Side-chain changes in a minibinder against a DUF1289 protein

The target, a DUF1289 domain-containing protein from Burkholderiales: MSDWGALVLQRLQGEIAALAPGEPVPTPCNSVCRIDPATGWCEGCLRTLDEIAAWRSLDGEARLAVWRELGGRAERPAGGGGPA

The starting minibinder, 94 residues long: SYKNLVRRMRRNFKRIIKNFPKGSKLERRVTKKFDKFMNKMSGSASEDADKLQKLINEMMDMHAAVADKPDDEDDVLAIILLFQLNLPKIKKYQ

Backbone model:
């Protein structure tokens, strides 16, 4: 598990889990500007390029859904598999 | 082929830039920088890789300048990642 994946899980289990209803959902961005070509995920926040690009247009529920998906990615890295 | 790589990069830029607020100063500034880069591509992979790295550096400065605006931050990040994804692909034609 990469240090960045551990950070994503830490944030998901801490600050994201603690959000009050209606509270703004923070971006997963941690300023790591690199895509892993094997997975297609940002190495820092684990989002795909398309997920990053769409973040502005997502409502709070959609943003939380992205966060939950990142948790799954952090727990099951696709290191040996090809991206979708 | 190198031509197909360049065509895909332009197509992907057009797709990603559509997420920027239409008519915004940020959209115009990023598009201008990309168009300048595309117009200056020579077909030499070594020269084009250097020019793309320079564009990436300029975009990273822009990313830092919008760090307090999360939506703008993600918009600029997506463009940086597109360019960084293409940099090693260009370098393979050296």
């Amino acid at each position: 598990m990469s240090d960045w994946g551990a950070l994503v899980l830490q944030r998901l289990q801490g600050e994201i889990a603690a959000l009050a209803p209606g509270e703004p959902v923070p971006t997963p961005c941690n300023s790591v500007c690199r895509i892993d070509p094997a997975t297609g995920w940002c190495e820092g926040c684990l989002r795909t390029l398309d997920e990053i690009a769409a973040w502005r247009s997502l409502d709070g529920e959609a943003r939380l859904a992205v966060w939950r998906e990142l948790g799954g990615r952090a727990e099951r890295p696709a290191g040996g598999g090809g991206p979708a | 082929s190198y031509k197909n790589l360049v065509r895909r990069m332009r197509r992907n830029f057009k797709r990603i830039i559509k997420n920027f607020p239409k008519g915004s100063k940020l959209e115009r500034r990023v598009t201008k920088k990309f168009d300048k880069f595309m117009n200056k591509m020579s077909g030499s992979a070594s020269e084009d890789a250097d020019k793309l790295q320079k564009l990436i550096n300029e975009m990273m400065d822009m990313h830092a300048a919008v760090a307090d605006k999360p939506d703008d931050e993600d918009d600029v990040l997506a463009i940086i990642l597109l360019f960084q994804l293409n940099l090693p692909k260009i370098k393979k034609y050296q």

The site on the target has a helical part (Leu49, Asp50 and Ile52 through Arg56) and a loop part (Thr27, Cys29, Ser31 through Ile35, Pro37, Cys42, Cys45 and Arg47). It offers nonpolar side chains, exposed backbone and several charges. The starting binder meets it mainly with helix 4, with further contacts from helices 1 and 3 and from loops.

All structures and binding effects described here are computed, and none has been measured. Each variant is made from, and compared with, the reference: the best design so far, initially the starting one. Changes always refer to the binder.

1. Q: What does D71L/D72P/D74L do, in the loop before helix 4 and at the start of that helix? A: Computed binding goes down. In the reference, the binder's Asp71, Asp72 and Asp74 form salt bridges with the target's Arg63, Arg56 and Arg47, respectively. The variant has no reliable bound pose. Losing these charge pairs is a plausible cause, and proline may also disturb the helix, but the three effects cannot be separated.

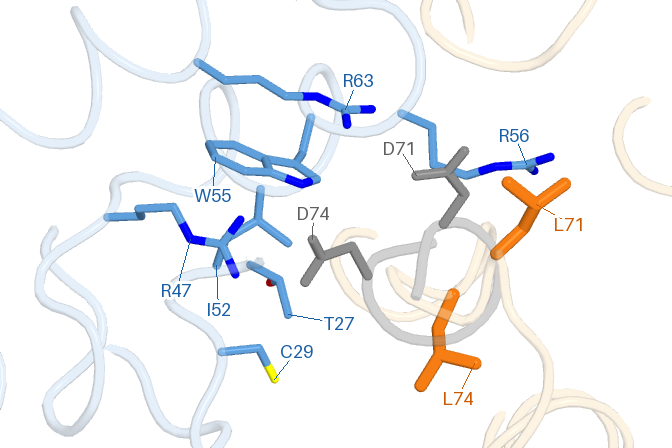
D74L and D71L near target Thr27, Arg47, Arg56 and Arg63, with old side chains in gray, new ones in orange and target residues in blue. In every panel, a dashed line is a polar contact in that particular model; the text counts only contacts that most of the models share.

2. Q: How does A78E, in helix 4, fare? A: It underperforms badly in silico. The binder's Ala78 rests against the target's Ile52 and Ala53, and with glutamate the complex cannot be modelled with confidence. A long, charged side chain probably fits poorly in this close, nonpolar spot.

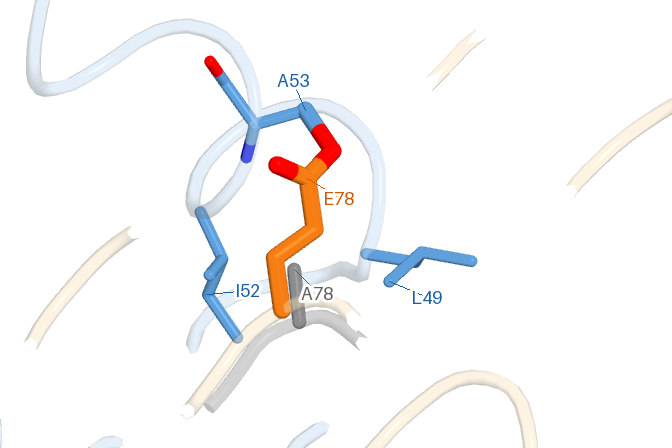
A78E beside target Leu49, Ile52 and Ala53.

3. Q: What follows from D74L/L77F, both in helix 4? A: Computed binding drops sharply. In the reference, binder Asp74 hydrogen-bonds to target Thr27, pairs with Arg47 and touches Ile52 and Trp55, while binder Leu77 lies against target Cys29, Cys33 and Ile52. No dependable pose emerges for the variant. Lost polarity at 74, a bulky ring at 77, or both could be responsible.

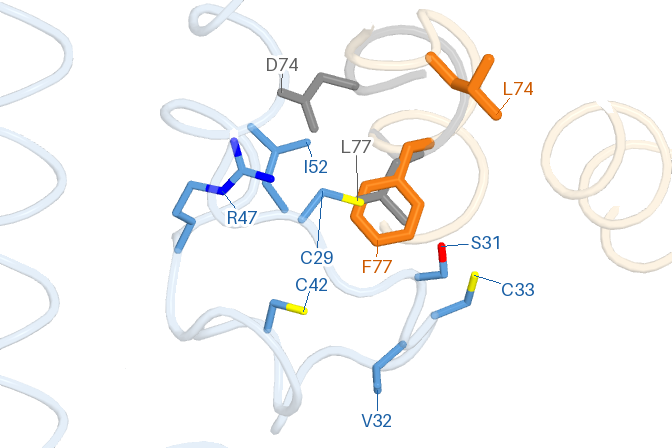
L77F and D74L among target Cys29, Cys33, Arg47 and Ile52.

4. Q: What about D71L/D75G, one in the loop and one in helix 4? A: The variant falls far behind the reference in silico. The changes remove the salt bridges from binder Asp71 to target Arg63 and from binder Asp75 to target Arg56, and the new placement is uncertain. Glycine also tends to loosen helices, which may add to the cost.

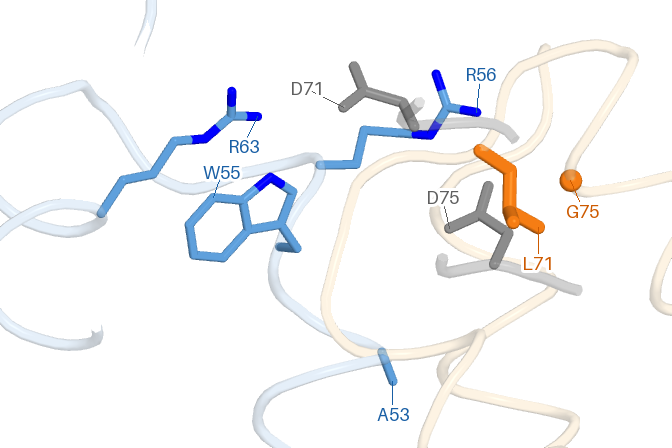
D71L and D75G near target Arg56 and Arg63, with the variant laid onto the earlier design's pose.

5. Q: How does I16F/L81Q, spanning helices 1 and 4, compare? A: Computed binding goes down a long way. Binder Ile16 normally contacts target Leu49 and Ala53, and binder Leu81 sits against target Cys33, Arg34 and Ile35. The variant yields no trustworthy complex. One change enlarges a nonpolar contact residue and the other makes one polar, so either might spoil the fit.

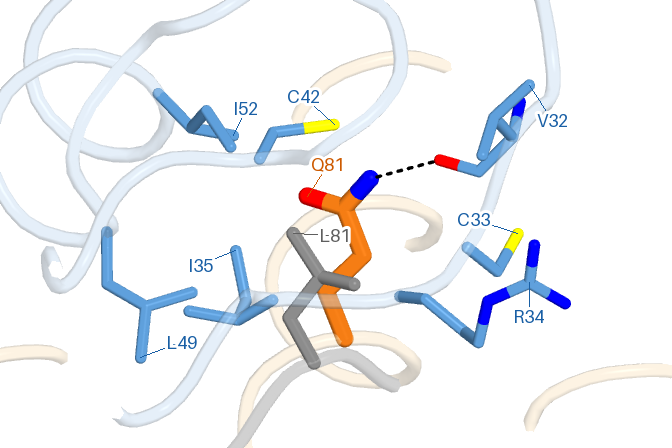
L81Q near target Cys33, Arg34 and Ile35.

6. Q: What happens with D74V/Q84R, along helix 4? A: It underperforms by a wide margin in silico, with no clear binding mode. Valine cannot reproduce the polar bonds from binder Asp74 to target Thr27 and Arg47. Arginine replaces binder Gln84, which hydrogen-bonds to the backbone of target Cys33. Either substitution could account for the result.

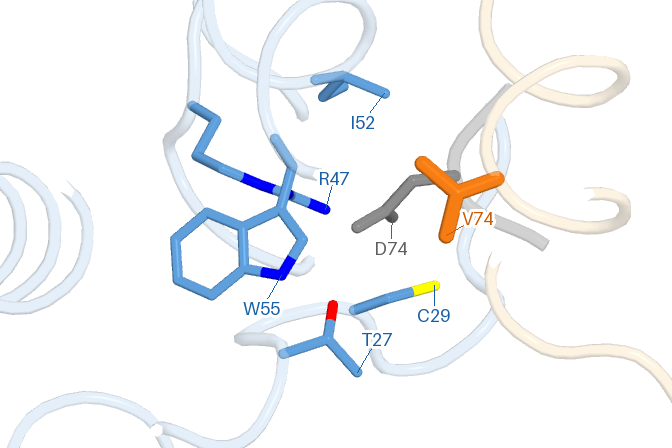
D74V near target Thr27, Arg47, Ile52 and Trp55.

7. Q: What is the effect of D74N alone? A: Computed binding stays about level, and the change is not kept. Binder Asn74 gives up the bonds to target Thr27 and Arg47, but hydrogen-bonds to the backbone of target Ile52 and still touches Trp55. Binder Leu82 also picks up target Leu49. The charge at 74 thus seems dispensable when other contacts compensate.

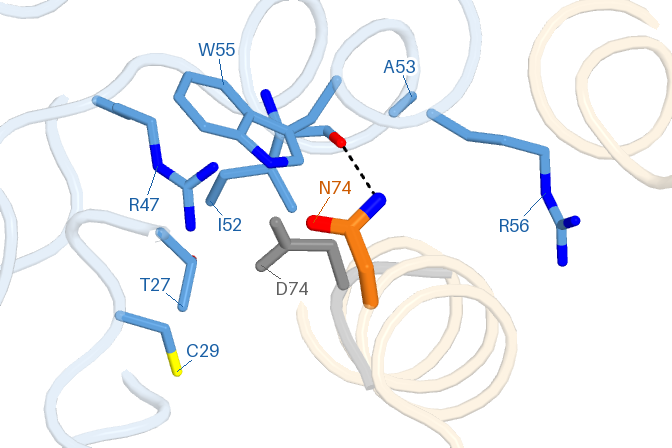
D74N among target Thr27, Arg47, Ile52 and Trp55.

8. Q: How does I16W, in helix 1, perform? A: It underperforms in silico. Where binder Ile16 fits against target Leu49 and Ala53, tryptophan leaves the pose unresolved. Together with the earlier variant containing Phe16, this suggests limited room for an aromatic ring.

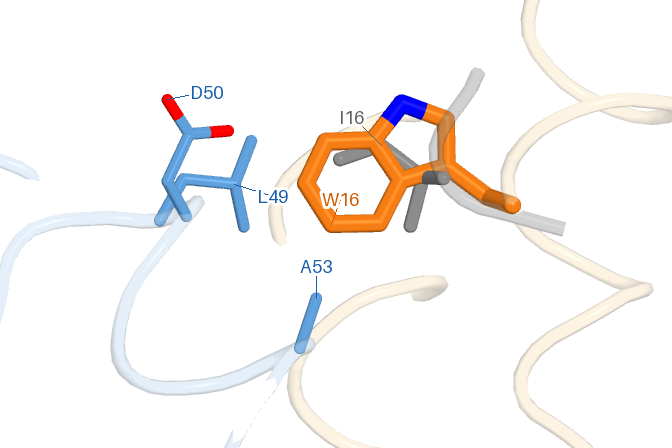
I16W beside target Leu49, Asp50 and Ala53.

9. Q: What does the charge reversal E73K do in helix 4? A: Computed binding goes up, and this variant becomes the reference. Binder Lys73 lies against target Cys29 just as the glutamate does, while binder Ile16 loses its contact with target Ala53. These contacts do not explain the gain.

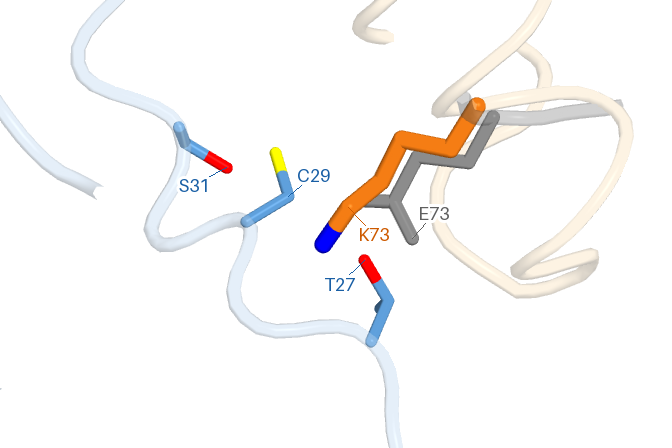
E73K near target Thr27, Cys29 and Ser31.

10. Q: How does R15L/H63N/Q84H, across helices 1, 3 and 4, turn out? A: Computed binding declines. Binder position 15 loses its salt bridge to target Asp50, and position 63 no longer holds against target Ser31 and Cys33. Binder His84 touches target Cys33 but lacks the glutamine's backbone hydrogen bond. All three losses may contribute, in unknown shares.

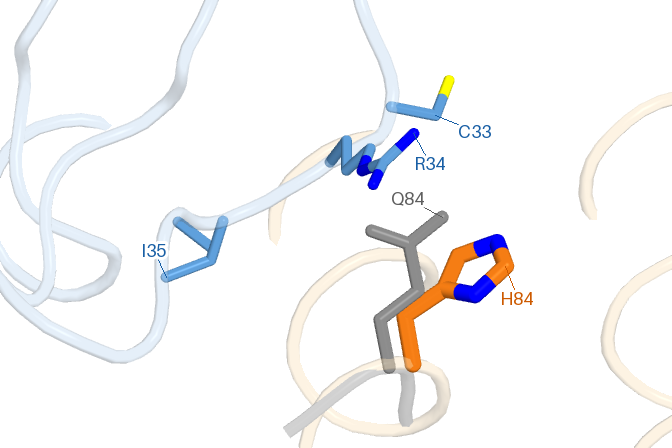
Q84H beside target Cys33, Arg34 and Ile35.

11. Q: What comes of R15V/D72E/D75G, in helices 1 and 4? A: The variant underperforms heavily in silico and cannot be placed reliably. In the reference, binder Arg15 pairs with target Asp50, and binder Asp72 and Asp75 both pair with target Arg56. Glutamate keeps the charge at 72, so the other two changes are likelier causes, though neither is tested alone.

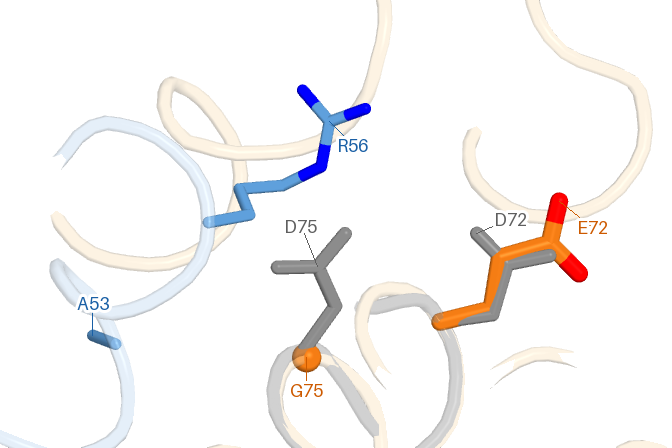
D75G and D72E near target Ala53 and Arg56.

12. Q: What about P21K/S42T/D75S, with two changes in loops and one in helix 4? A: Computed binding goes down. Binder Ser75 makes a hydrogen bond to target Arg56 in place of a salt bridge, and the backbone of binder Asp71 gains another. Binder Lys21 only grazes that arginine, which the proline rests against, and position 42 has no lasting target contact either way. The lost charge at 75 is a plausible cause, consistent with both Gly75 variants.

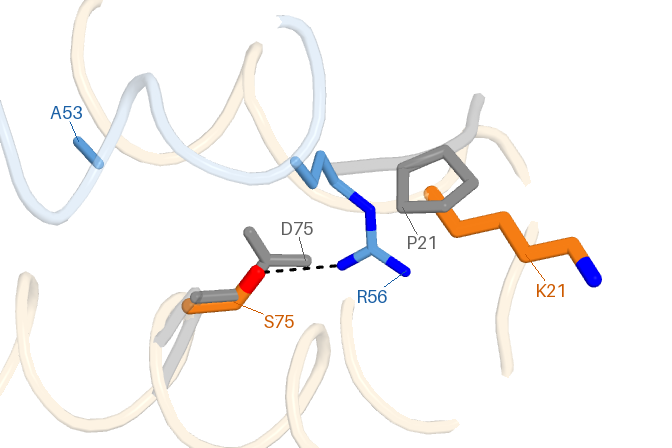
D75S and P21K near target Ala53 and Arg56.

13. Q: How does L77W/Q84L, in helix 4, measure up? A: It does much worse than the reference in silico, and its pose is undetermined. Tryptophan may crowd the space that binder Leu77 fills between target Cys29, Cys33 and Ile52. Leucine at 84, meanwhile, has no side-chain group that can hydrogen-bond to the backbone of target Cys33.

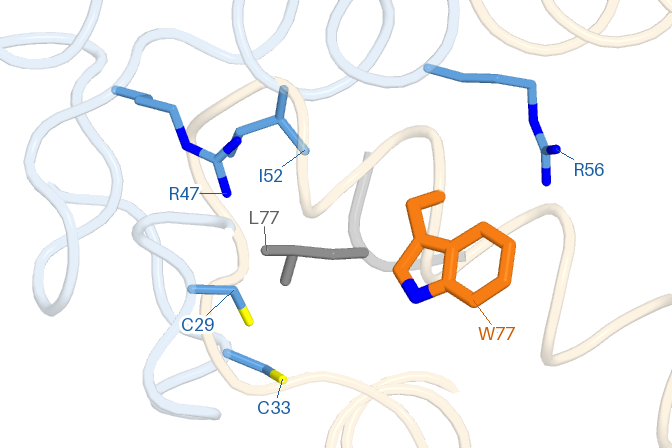
L77W near target Cys29, Cys33 and Ile52, with the variant laid onto the earlier design's pose.

14. Q: And K73R/L77W, a turn apart in helix 4? A: Computed binding falls steeply. Binder Trp77 touches target Val32, Cys33 and Ile52 but loses Cys29. Binder Arg73 only brushes target Cys29 and Ser31, whereas the lysine sits against Cys29. All three variants with a ring at 77 fare very poorly, which points to bulk, although each carries a second change.

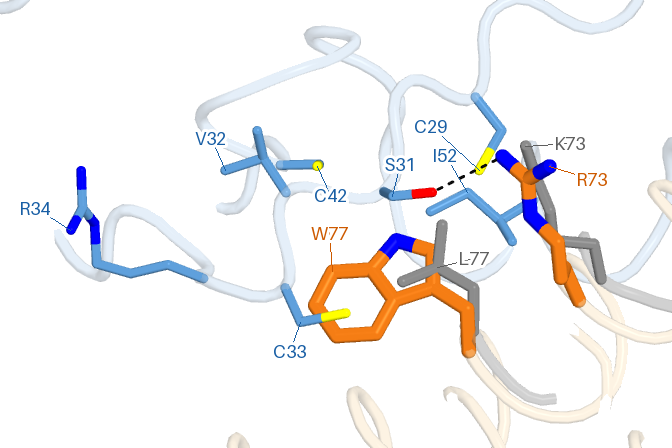
L77W and K73R among target Cys29, Ser31, Val32, Cys33 and Ile52.

15. Q: What does lengthening an acidic side chain with D74E do? A: Computed binding is essentially unchanged, so the reference keeps aspartate. Binder Glu74 retains the hydrogen bond to target Thr27, the salt bridge to Arg47 and the contact with Trp55. It loses target Ile52, while binder Ile16 regains target Ala53. Position 74 appears to accept several polar side chains.

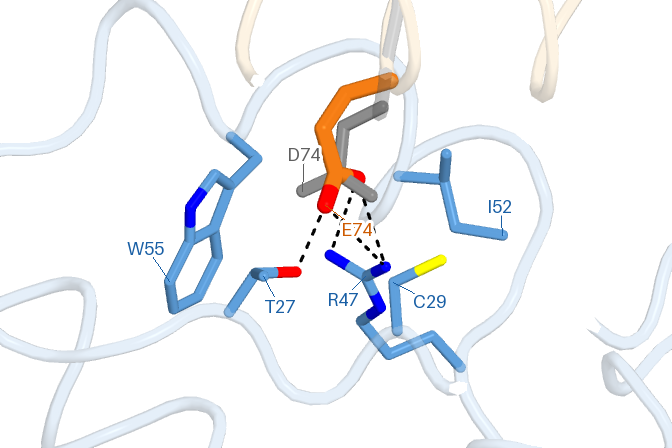
D74E near target Thr27, Arg47, Ile52 and Trp55.

16. Q: What is the result of D71G/L77Q, in the loop and helix 4? A: The variant outperforms in silico and becomes the reference, with Lys73 retained. Binder Gln77 keeps the leucine's contacts with target Cys29, Cys33 and Ile52 and adds a hydrogen bond to Arg47. Binder Gly71 gives up the salt bridge to target Arg63 and hardly reaches Arg56. Elsewhere, binder Met60 gains target Cys33 and binder Asp74 loses target Ile52. A slim side chain with a polar tip may suit a nonpolar patch edged by arginine, but neither change can be credited alone.

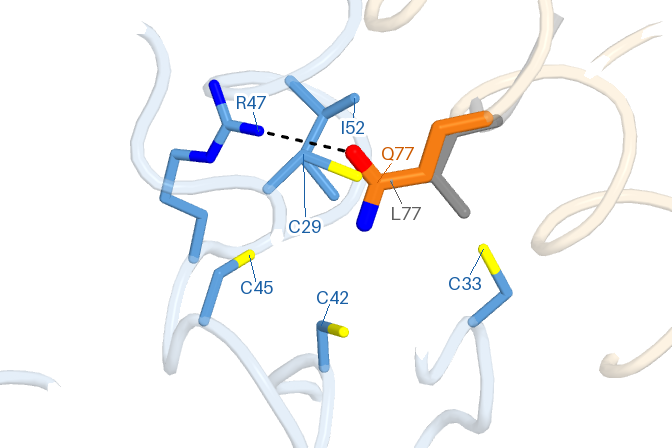
L77Q among target Cys29, Cys33, Arg47 and Ile52.

17. Q: What does K92A do near the end of helix 4? A: Computed binding holds roughly steady, and the reference stands. Neither lysine nor alanine makes a persistent target contact here, which probably explains the indifference. Binder Leu81 loses its contact with target Arg34 at no evident cost.

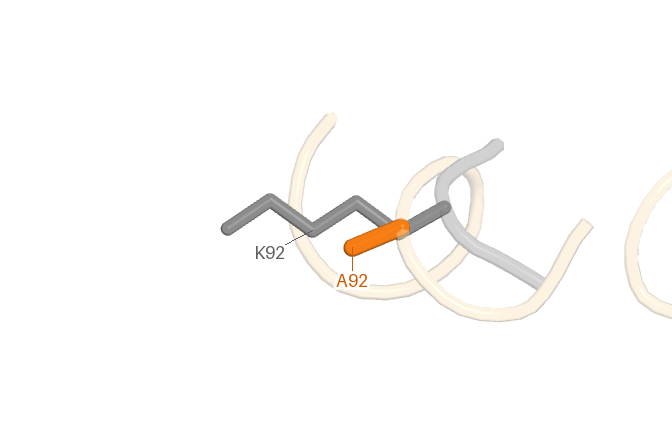
K92A, with no target residue close enough to be drawn.

18. Q: How does P21K/P88V/K92A, in a loop and late in helix 4, fare? A: Computed binding goes up greatly, and all three changes are kept. Binder Lys21 has only a glancing contact with target Arg56, looser than the proline's. Val88 just reaches target Pro37, where the proline has no stable contact, and Ala92 stays off the interface. Binder Gln84 gains target Ile35, while binder Leu81 loses target Arg34 and Leu49. These small shifts do not account for so large a gain. Replacing proline may steady helix 4, but P88V is never tested alone, K92A by itself is neutral, and P21K also occurs in a variant that underperforms.

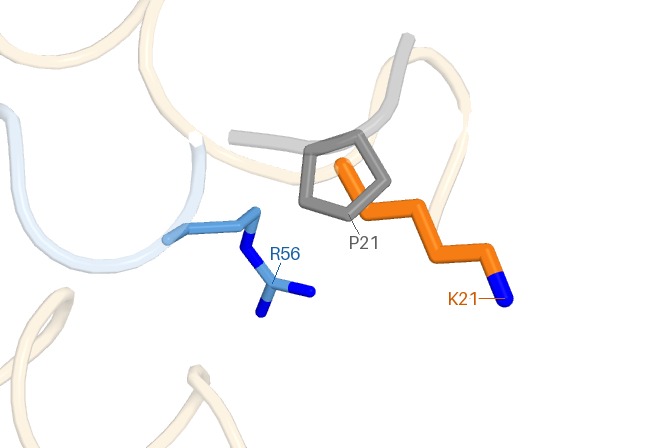
P21K beside target Arg56.

The best design overall carries P21K/D71G/E73K/L77Q/P88V/K92A. It far outperforms the starting design in silico, and its interface is predicted with confidence.

Its sequence: SYKNLVRRMRRNFKRIIKNFKKGSKLERRVTKKFDKFMNKMSGSASEDADKLQKLINEMMDMHAAVADKPGDKDDVQAIILLFQLNLVKIKAYQ

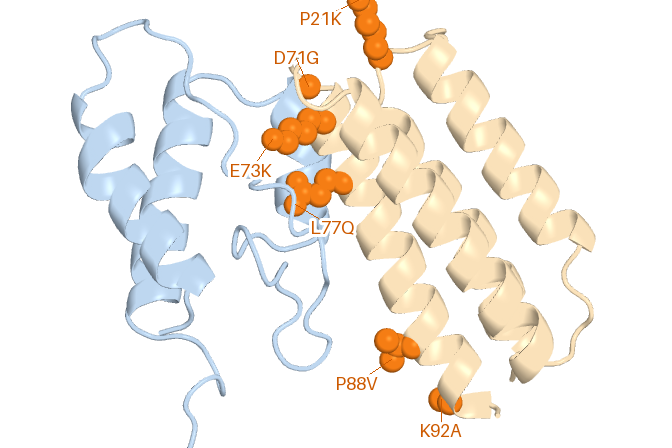
The whole final complex, with the target in pale blue, the binder in pale orange and the side chains that differ from the start as orange spheres.

The predictions favor a binder whose helix 4 carries the interface, with a nonpolar middle between polar contacts. At the start of that helix, they favor acidic residues at 72 and 75 facing target Arg56, and lysine over glutamate at 73, against target Cys29. Position 74, near target Thr27 and Arg47, takes aspartate, glutamate or asparagine about equally well. The best design has glutamine at 77, touching target Cys29, Cys33 and Ile52 while hydrogen-bonding to Arg47.

In the middle, the models favor a small Ala78 against target Ile52 and Ala53, and retain Leu81, Leu82 and Leu85 over target Cys33, Ile35, Cys42 and Leu49. Binder Gln84 then hydrogen-bonds to the backbone of target Cys33 and Ile35. Support comes from binder Arg15 paired with target Asp50, binder Ile16 and Asn19 on the target's helical patch, and binder Met60 and His63 at target Cys33. Lys21, Gly71 and Val88 belong to improved variants, but their separate contributions are unknown.

The predictions argue most directly against glutamate at 78 and tryptophan at 16, each tested alone. On the weaker evidence of combined changes, they also disfavor aromatic rings at 77, nonpolar residues at 74, loss of charge at 15 or 75, a polar residue at 81 and replacement of Gln84.